Side-chain swaps in an antibody Fv against a bacterial cupin

The starting design was an antibody Fv modelled against a cupin, possibly a single domain of it, from an Acidimicrobiaceae bacterium. All structures and binding effects here were computed, not measured.

Target sequence: MKVSEKSADGPLVRRIEDSDEENWSNNDGLIVRWWTLLSKDRTPSSGLTAGIAEIPVDAVAPERGHSHDQNEIYFILEGEGTLHTKTGKKHVIKGDAIFLPGGEEHHITNTGLETLKLLYVFDTDSFDDVEYVPPCP

Starting design: VH: EVQLQQSGAELVKPGSSVKISCKTSGDNVDRAVINWVKQSHGKSLEWIGNIRTYNGKTRYNQKFKGKATLTVDKSSSTAYIQLNSLTSEDSAVYYCARRPPSPRPLARGTLKYWGQGTTLTVSS VL: DIVMTQSPASLSASVGDTVTITCRASEFGFIAVTWYQQKQGGSPQLLVYATSNLADAVPSRFSGSGSGTQFSLKINRLQPEDFGTYYCQHAFYVYAAFGGGTKLEIK

This is the structural model for those sequences.
Amino acid sequence: MKVSEKSADGPLVRRIEDSDEENWSNNDGLIVRWWTLLSKDRTPSSGLTAGIAEIPVDAVAPERGHSHDQNEIYFILEGEGTLHTKTGKKHVIKGDAIFLPGGEEHHITNTGLETLKLLYVFDTDSFDDVEYVPPCP
Amino acid sequence: EVQLQQSGAELVKPGSSVKISCKTSGDNVDRAVINWVKQSHGKSLEWIGNIRTYNGKTRYNQKFKGKATLTVDKSSSTAYIQLNSLTSEDSAVYYCARRPPSPRPLARGTLKYWGQGTTLTVSS
Amino acid sequence: DIVMTQSPASLSASVGDTVTITCRASEFGFIAVTWYQQKQGGSPQLLVYATSNLADAVPSRFSGSGSGTQFSLKINRLQPEDFGTYYCQHAFYVYAAFGGGTKLEIK
């Protein structure tokens, strides 16, 4: 009998090609696409969930954002955009790190001339743990 | 395979309380999210709330705060809904349901696995 | 909260017909809908998730579509087993909101 345990003895390297693309599109085109790179339900990892998101130029954005219990980081890899929170807006550019505390209403829009590309990270084992809460009316 | 087995029908008097159980098995029972849904007259569906088996964390539909209390017994993989101060308007079929393992963001509210339902009759 | 307005409330159709059921969300956002079928005496069963994805073993004569606030479920070539009640549900947020249901009856 093979005594085989999990294969988490060393670093895990993931790339976009290792993940299926997920997306949301409407009649006017692509709104957002993303790839989950690290998530305990899909990869031998824990404590952090991470992936890459892309928001095309002129993507239609929701009027209000969402919240969730987990802390989240965005890191802007390419392009520029606007971070929307309940209290205001902030311009964000390549190289910016954004900390979103749990419970913070937020969303990010592409306000630049090229695809907005960002890393997202949640402080939880799995994307399955993340429950999105709608904005208060 | 994911399964949910609910306790049997209840006939109760107004003003009393009732506790309905939902035992779950199959994939990811230790991290299951158990949702509760009320169906009045076999027609309208109302989400009551959910509970995570892992840590007991709950979320409630505001309409049901004070009416319903969700709990879980991790050792038996059994979730419960307690309904208090019962009136005839609480008469309904109550379902427990689970979402698919590892749901995509656009499907997180999707309820894939359903219990058989528990009929509650509050008789005056 | 997001309100899902479903229409029609009831619909009579013959075997072989094509029918469409609609569902409107009260506000725009990260909206995706789930469709359920409930036959008399049974629990709701998942039919379509994330607006347009068929659940396992669901025949291809079912299709879901929509964007923004307008969503629909289309059933081609109705079969006897398709009669029952259909519900839409807002599926993205933690707070599930169901439509009022559409009872599909044989004419």

Numbering is sequential along each chain rather than following an antibody scheme. Binder residues are marked VH or VL, and all others are the target's.

VH faced an acidic surface, with VH Arg31, Arg52, Lys57 and Arg59 forming salt bridges among the target's Asp69, Asp125, Asp129 and Glu131. In CDR-H3, VH Arg99 and Arg108 hydrogen-bonded to backbone around the short Phe127–Asp129 helix, while VH Pro105 and Leu106 met aromatic side chains. VL made mostly nonpolar contacts, with CDR-L1 over Trp24, Val60 and Pro62, and CDR-L3 along Glu131 to Pro134. This design was the first lead.

1. The first variant combined VH S102Q with VL Y93H, and its predicted binding was far weaker than the current lead's. VH Ser102 had hydrogen-bonded to Asp41, and VL Tyr93 had lain against Tyr132, Val133 and Pro134. The variant could not be placed reliably. Glutamine may have been too long, or histidine too small and polar for that hydrophobic stretch.

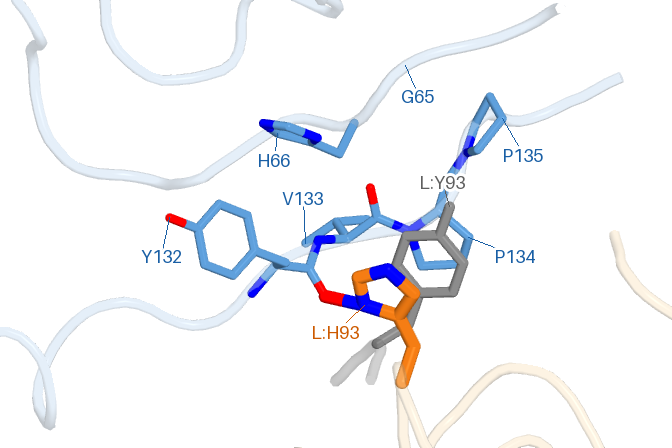
VL Y93H near Tyr132, Val133 and Pro134, with the old side chain gray, the new one orange and target residues blue. Dashes in these pictures mark polar contacts in a single prediction; the discussion ignores those that don't recur across predictions.

2. Given VH R52K, VL F92D and VL Y95K, predicted binding dropped sharply, and no dependable pose emerged. VH Arg52 had bridged Asp129 and Glu131, which lysine's single amino group might do less well. The other swaps put charges where rings had met Tyr132 and Pro134, a plausible cost too.

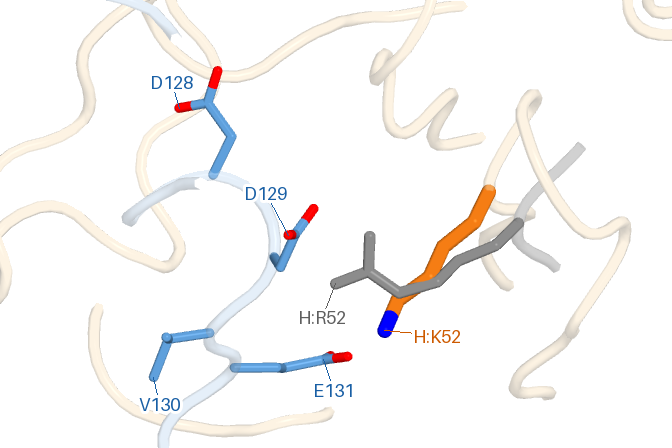
VH R52K beside Asp129 and Glu131.

3. Pairing VH R59V with VL F92I reduced predicted binding and left the pose uncertain. VH Arg59 had formed salt bridges with Asp69 and Glu131, which valine cannot do. Isoleucine kept VL position 92 hydrophobic but lacked the flat face that had rested on Tyr132. Either loss could have been responsible.

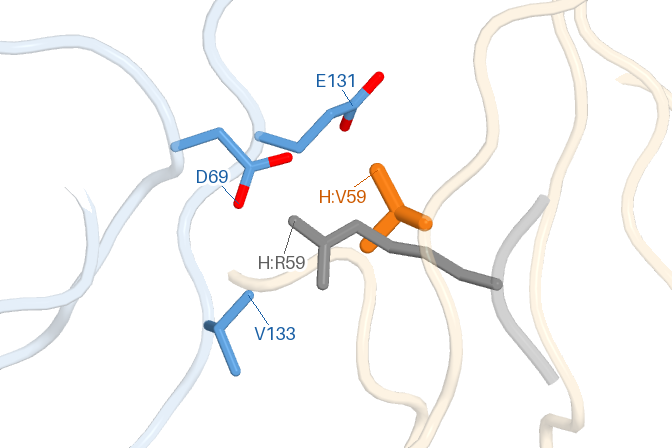
VH R59V near Asp69 and Glu131.

4. After VH P103D and VL F30Y, the binder was expected to hold more tightly, and this variant became the current lead. VL Tyr30 kept the phenylalanine's contacts with Trp24 and Pro62 and also reached His66 and His107, polar rings that suit a hydroxyl. VH Asp103 gave up the proline's contact with Asp128 and only grazed Glu22 and Arg42. Elsewhere, VH Asn50 gained a hydrogen bond to Glu131. The tyrosine offered the more obvious explanation, though it was not tested alone.

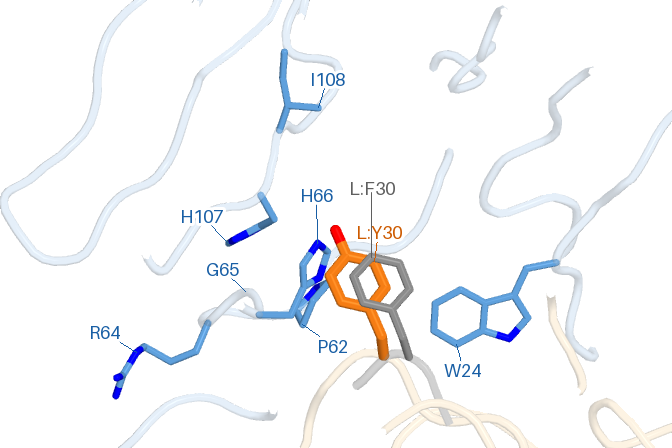
VL F30Y among Trp24, Pro62, His66 and His107.

5. For the variant with VH R108V and VL I31M, computed binding was on par with the current lead's, and neither swap was kept. VH Arg108 had hydrogen-bonded to the backbone of Phe127 and Val130, paired with Asp128 and touched Phe127 and Tyr132. Valine retained only the Tyr132 contact, while VL Met31 brushed Trp24 much as isoleucine had. The contacts did not explain why so large a loss cost so little.

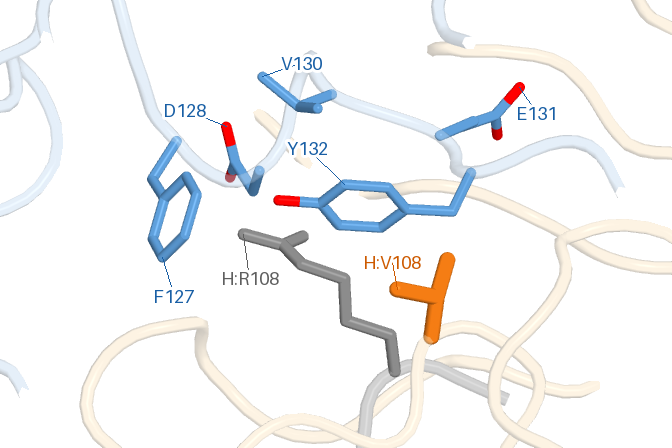
VH R108V near Phe127, Asp128, Val130 and Tyr132.

6. With VH R99Y and VL V94L, predicted binding fell steeply, and the model found no convincing placement. VH Arg99 had donated a hydrogen bond to the backbone of Asp128. VL Val94 had sat against Glu131 and Tyr132, pairing main chain to main chain with the latter. Tyrosine removed a positive charge near acidic residues, and leucine may have disturbed an extended backbone that valine favors.

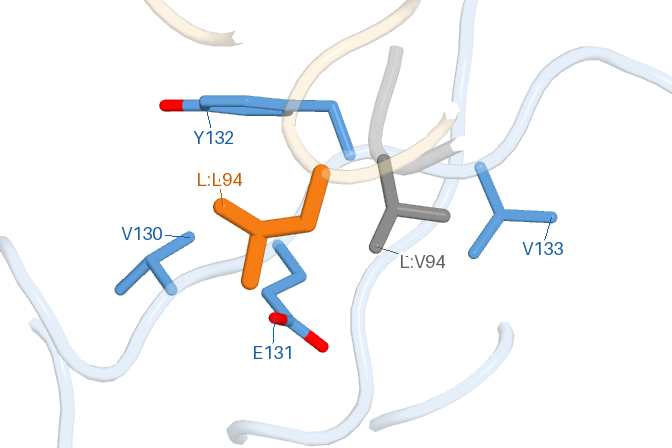
VL V94L beside Glu131 and Tyr132, with the variant laid onto the earlier design's pose.

7. The combination of VH T53L, VH R108K and VL F28L improved predicted binding, and all were carried forward. VH Lys108 kept the hydrogen bonds to the backbone of Phe127 and Val130, though not arginine's packing or salt bridge. VL Leu28 held on to Val60 and traded Ala61 and Pro62 for Glu63, including a main-chain hydrogen bond. VH position 53 made no consistent contact either way. Meanwhile VL Ile31 gained a hydrogen bond to Trp24, VL Phe92 reached His66, and VL Tyr93 bonded to the backbone of Gly65, so the benefit may have come from VL settling differently.

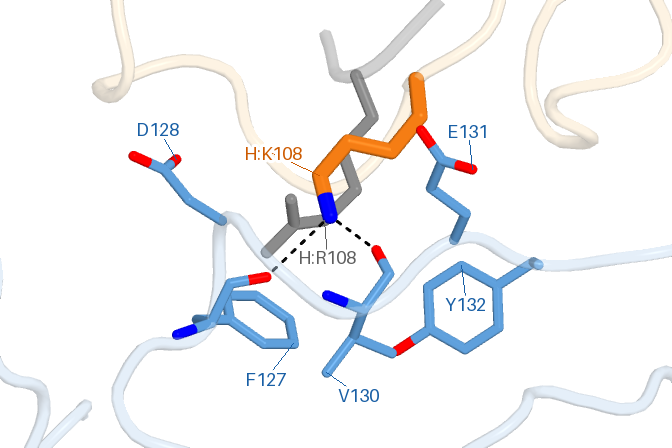
VH R108K near Phe127, Asp128 and Val130.

8. After VH D30Y and VL F92L, the binder was predicted to hold more loosely. VH Tyr30 found Glu5, where aspartate had had no regular partner. VL Phe92, however, had touched Trp24, His66 and Tyr132, and leucine reached only Trp24. Contacts from VL Ile31 and Ala32 to Trp24, and from VH Leu106 to Trp34, also disappeared. Together with variants 2 and 3, this suggested that the aromatic cluster preferred a ring at VL position 92.

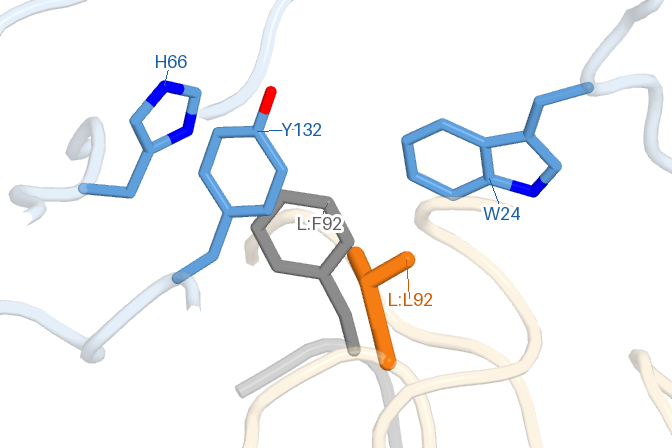
VL F92L among Trp24, His66 and Tyr132.

9. The variant carrying VL L28F and VL F92Y had stronger predicted binding than the current lead and replaced it. VL Tyr92 preserved the packing against Trp24, His66 and Tyr132 and added a hydrogen bond to His66. The restored VL Phe28 merely skimmed Glu63, losing leucine's contacts, and VL Ile31 and Ala32 loosened from Trp24. The new hydroxyl was therefore the likelier source of the gain, although the swaps were not separated.

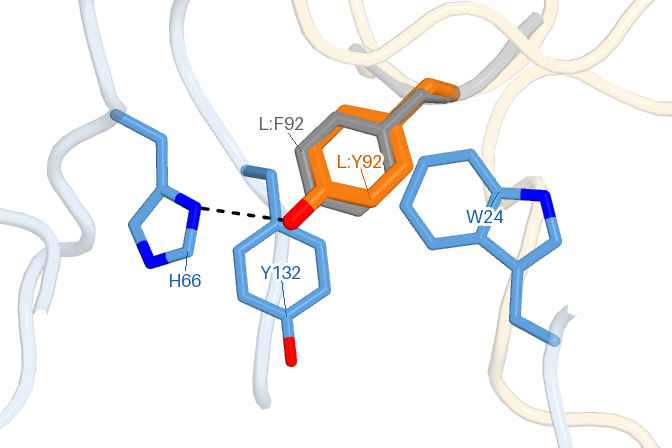
VL F92Y with Trp24, His66 and Tyr132.

10. Given VH N50Y and VH D103V, computed binding dropped a long way. VH Tyr50 leaned on Glu131 without the hydrogen bond asparagine had made, and VH Val103 was marginal to the interface, now near Asp128 rather than Glu22 and Arg42. VH Arg59 lost its salt bridge to Glu131, VH Ser102 its bond to Arg42, and VL Tyr92 its contact with Trp24. New salt bridges from VH Arg52 to Asp128 and VH Arg104 to Glu22 apparently did not compensate. The bulky ring may have crowded the network around Glu131.

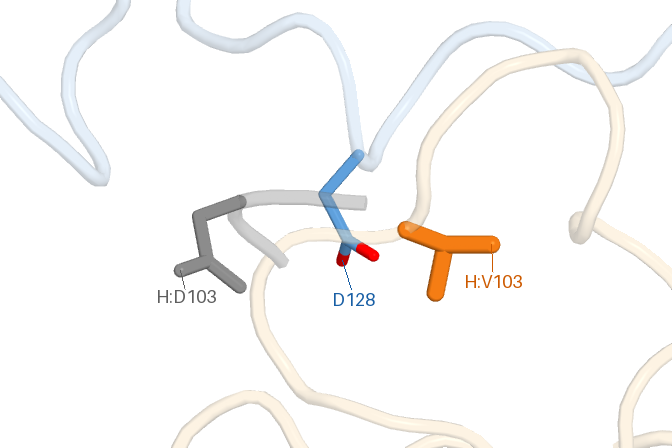
VH D103V near Asp128, with the old binder laid onto the new pose.

11. Introducing VL G29R and VL S52D improved predicted binding, giving a new lead. VL Gly29 had only just reached Pro62, whereas arginine lay against Arg64, and neighboring VL Phe28 regained Val60 and Ala61. Arginines can stack despite their like charges, so the added packing may have outweighed the repulsion. VL position 52 had no lasting contact before or after, leaving its contribution unexplained.

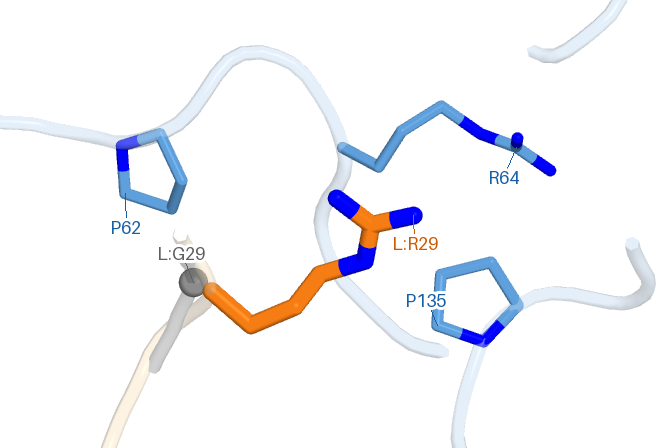
VL G29R near Pro62, Arg64 and Pro135.

12. After VH Y54N and VL A96T, the binder was expected to bind more tightly, and both swaps were kept. Neither new side chain engaged the target consistently. Indeed, the hydrogen bond from VH Tyr54 to Asp129 was lost, as was that from VH Asn50 to Glu131. But VH Arg31 and Arg99 gained salt bridges to Asp128, and VL Arg29 reached Pro135. The effect was presumably indirect, perhaps because the smaller residue let the arginines approach the acidic helix.

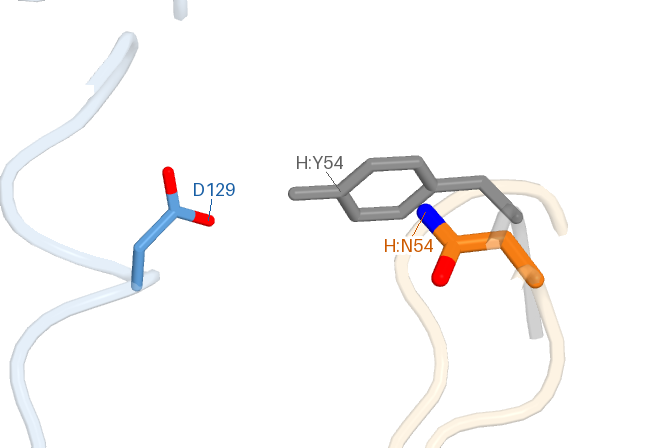
VH Y54N near Asp129.

13. With VH K108S and VL I31Y, predicted binding was much weaker than the current lead's, and the pose was unreliable. VH Lys108 had bonded to the backbone of Phe127 and Val130 and lain against Asp128 and Glu131, probably beyond serine's reach. Yet valine had been tolerated there in variant 5, so shortening alone was an incomplete explanation. A tyrosine at VL position 31, where isoleucine had scarcely met Trp24, may have been too bulky.

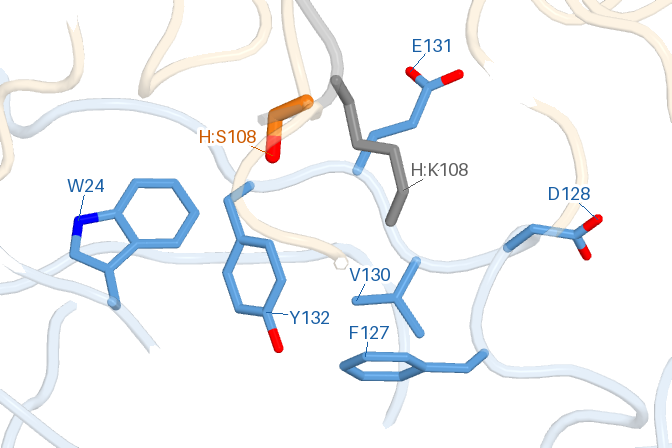
VH K108S near Phe127, Asp128, Val130 and Glu131.

14. Given VH R31Y and VL F28M, predicted binding fell heavily, with no trustworthy pose. VH Arg31 had formed salt bridges with Asp128 and Asp129, and VL Phe28 had covered Ala61 and Pro62. Since VL position 28 had accepted leucine in variant 7, losing the charge was the more likely cause, though methionine could not be cleared.

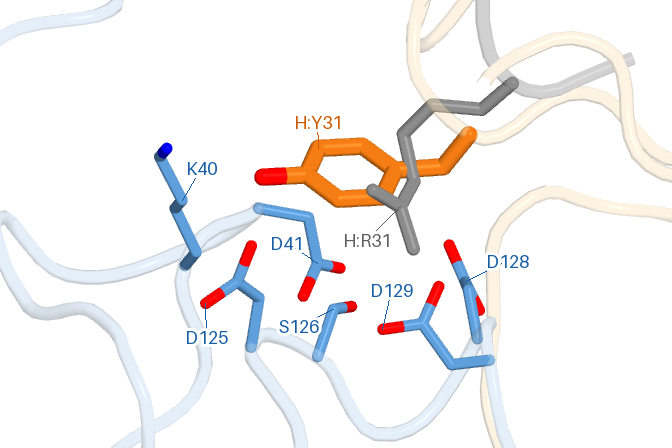
VH R31Y near Asp125, Asp128 and Asp129.

15. Combining VL Y30I with VL Y95I greatly reduced predicted binding. VL Tyr30 had nestled among Trp24, Pro62, Gly65 and His107, hydrogen-bonding to the last, and isoleucine maintained none of this. VL Ile95 kept Pro134 but lost Val133. VL Phe28 slid from Ala61 and Pro62 toward Glu63, Arg64 and Pro135, and VH Arg99 lost its salt bridge to Asp128. The pattern suggested that VL Tyr30 had anchored CDR-L1.

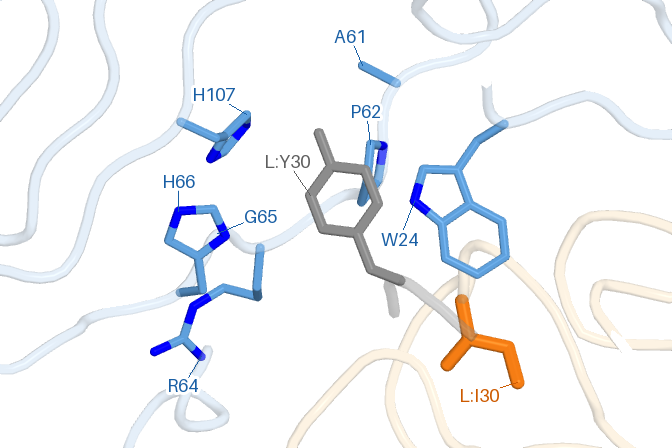
VL Y30I among Trp24, Pro62, Gly65 and His107.

16. After VH R59Y and VL A32P, the binder was predicted to hold more loosely. VH Tyr59 touched Glu131 but could not replace arginine's salt bridges to it and Asp69, echoing variant 3. VL Pro32 contacted Trp24 as alanine had. VH Asp103 gained a hydrogen bond to Ser39 but came close to the like-charged Asp41, while VH Arg99 lost its packing on Glu131 and VL Phe28 left Ala61. The missing positive charge was the simplest explanation.

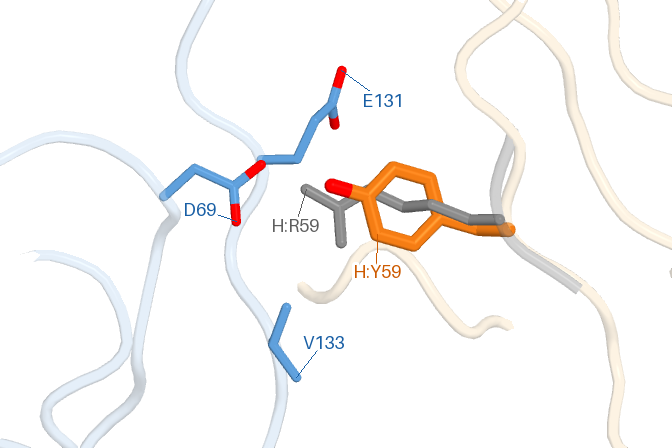
VH R59Y near Asp69 and Glu131.

The best design overall was variant 12, with a confidently modelled interface and far stronger predicted binding than the start. It carried VH T53L, Y54N, P103D and R108K, and VL G29R, F30Y, S52D, F92Y and A96T.

Final design: VH: EVQLQQSGAELVKPGSSVKISCKTSGDNVDRAVINWVKQSHGKSLEWIGNIRLNNGKTRYNQKFKGKATLTVDKSSSTAYIQLNSLTSEDSAVYYCARRPPSDRPLAKGTLKYWGQGTTLTVSS VL: DIVMTQSPASLSASVGDTVTITCRASEFRYIAVTWYQQKQGGSPQLLVYATDNLADAVPSRFSGSGSGTQFSLKINRLQPEDFGTYYCQHAYYVYTAFGGGTKLEIK

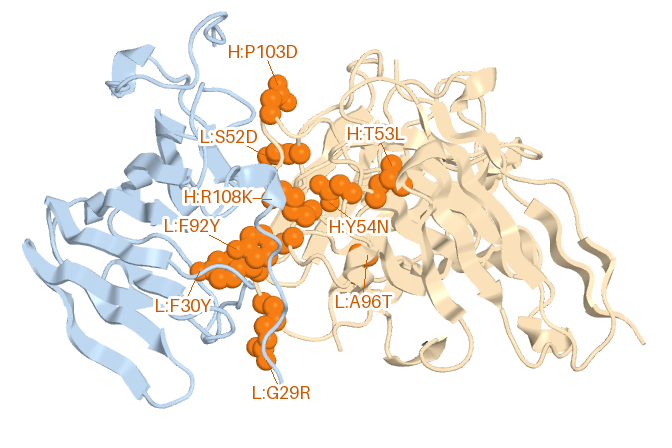
The whole final complex, with the target pale blue, the binder pale orange and side chains that differ from the start as orange spheres.

Every variant combined swaps, so the preferences of single positions remain inferences. On the acidic face formed by Asp69, Asp128, Asp129 and Glu131, the predictions favor long, positive side chains: arginine at VH positions 31, 52, 59 and 99, alongside VH Lys57. VH Lys108 suited the exposed backbone of Phe127 and Val130, though its charge did not appear essential.

Around Trp24, His66, His107 and Tyr132, the predictions favor tyrosine at VL positions 30 and 92, with rings that pack and hydroxyls that bond to the histidines. VH Leu106 supplied hydrophobic cover for Trp24 and Trp34. Along Glu131 to Pro135, they favor keeping VL Tyr93 and Tyr95, with VL Val94 pairing to the backbone between them.

The predictions argue against neutralizing the arginines on the acidic face, replacing the VL tyrosines with aliphatic or charged residues, and, more tentatively, adding bulk at VH position 50 or VL position 31.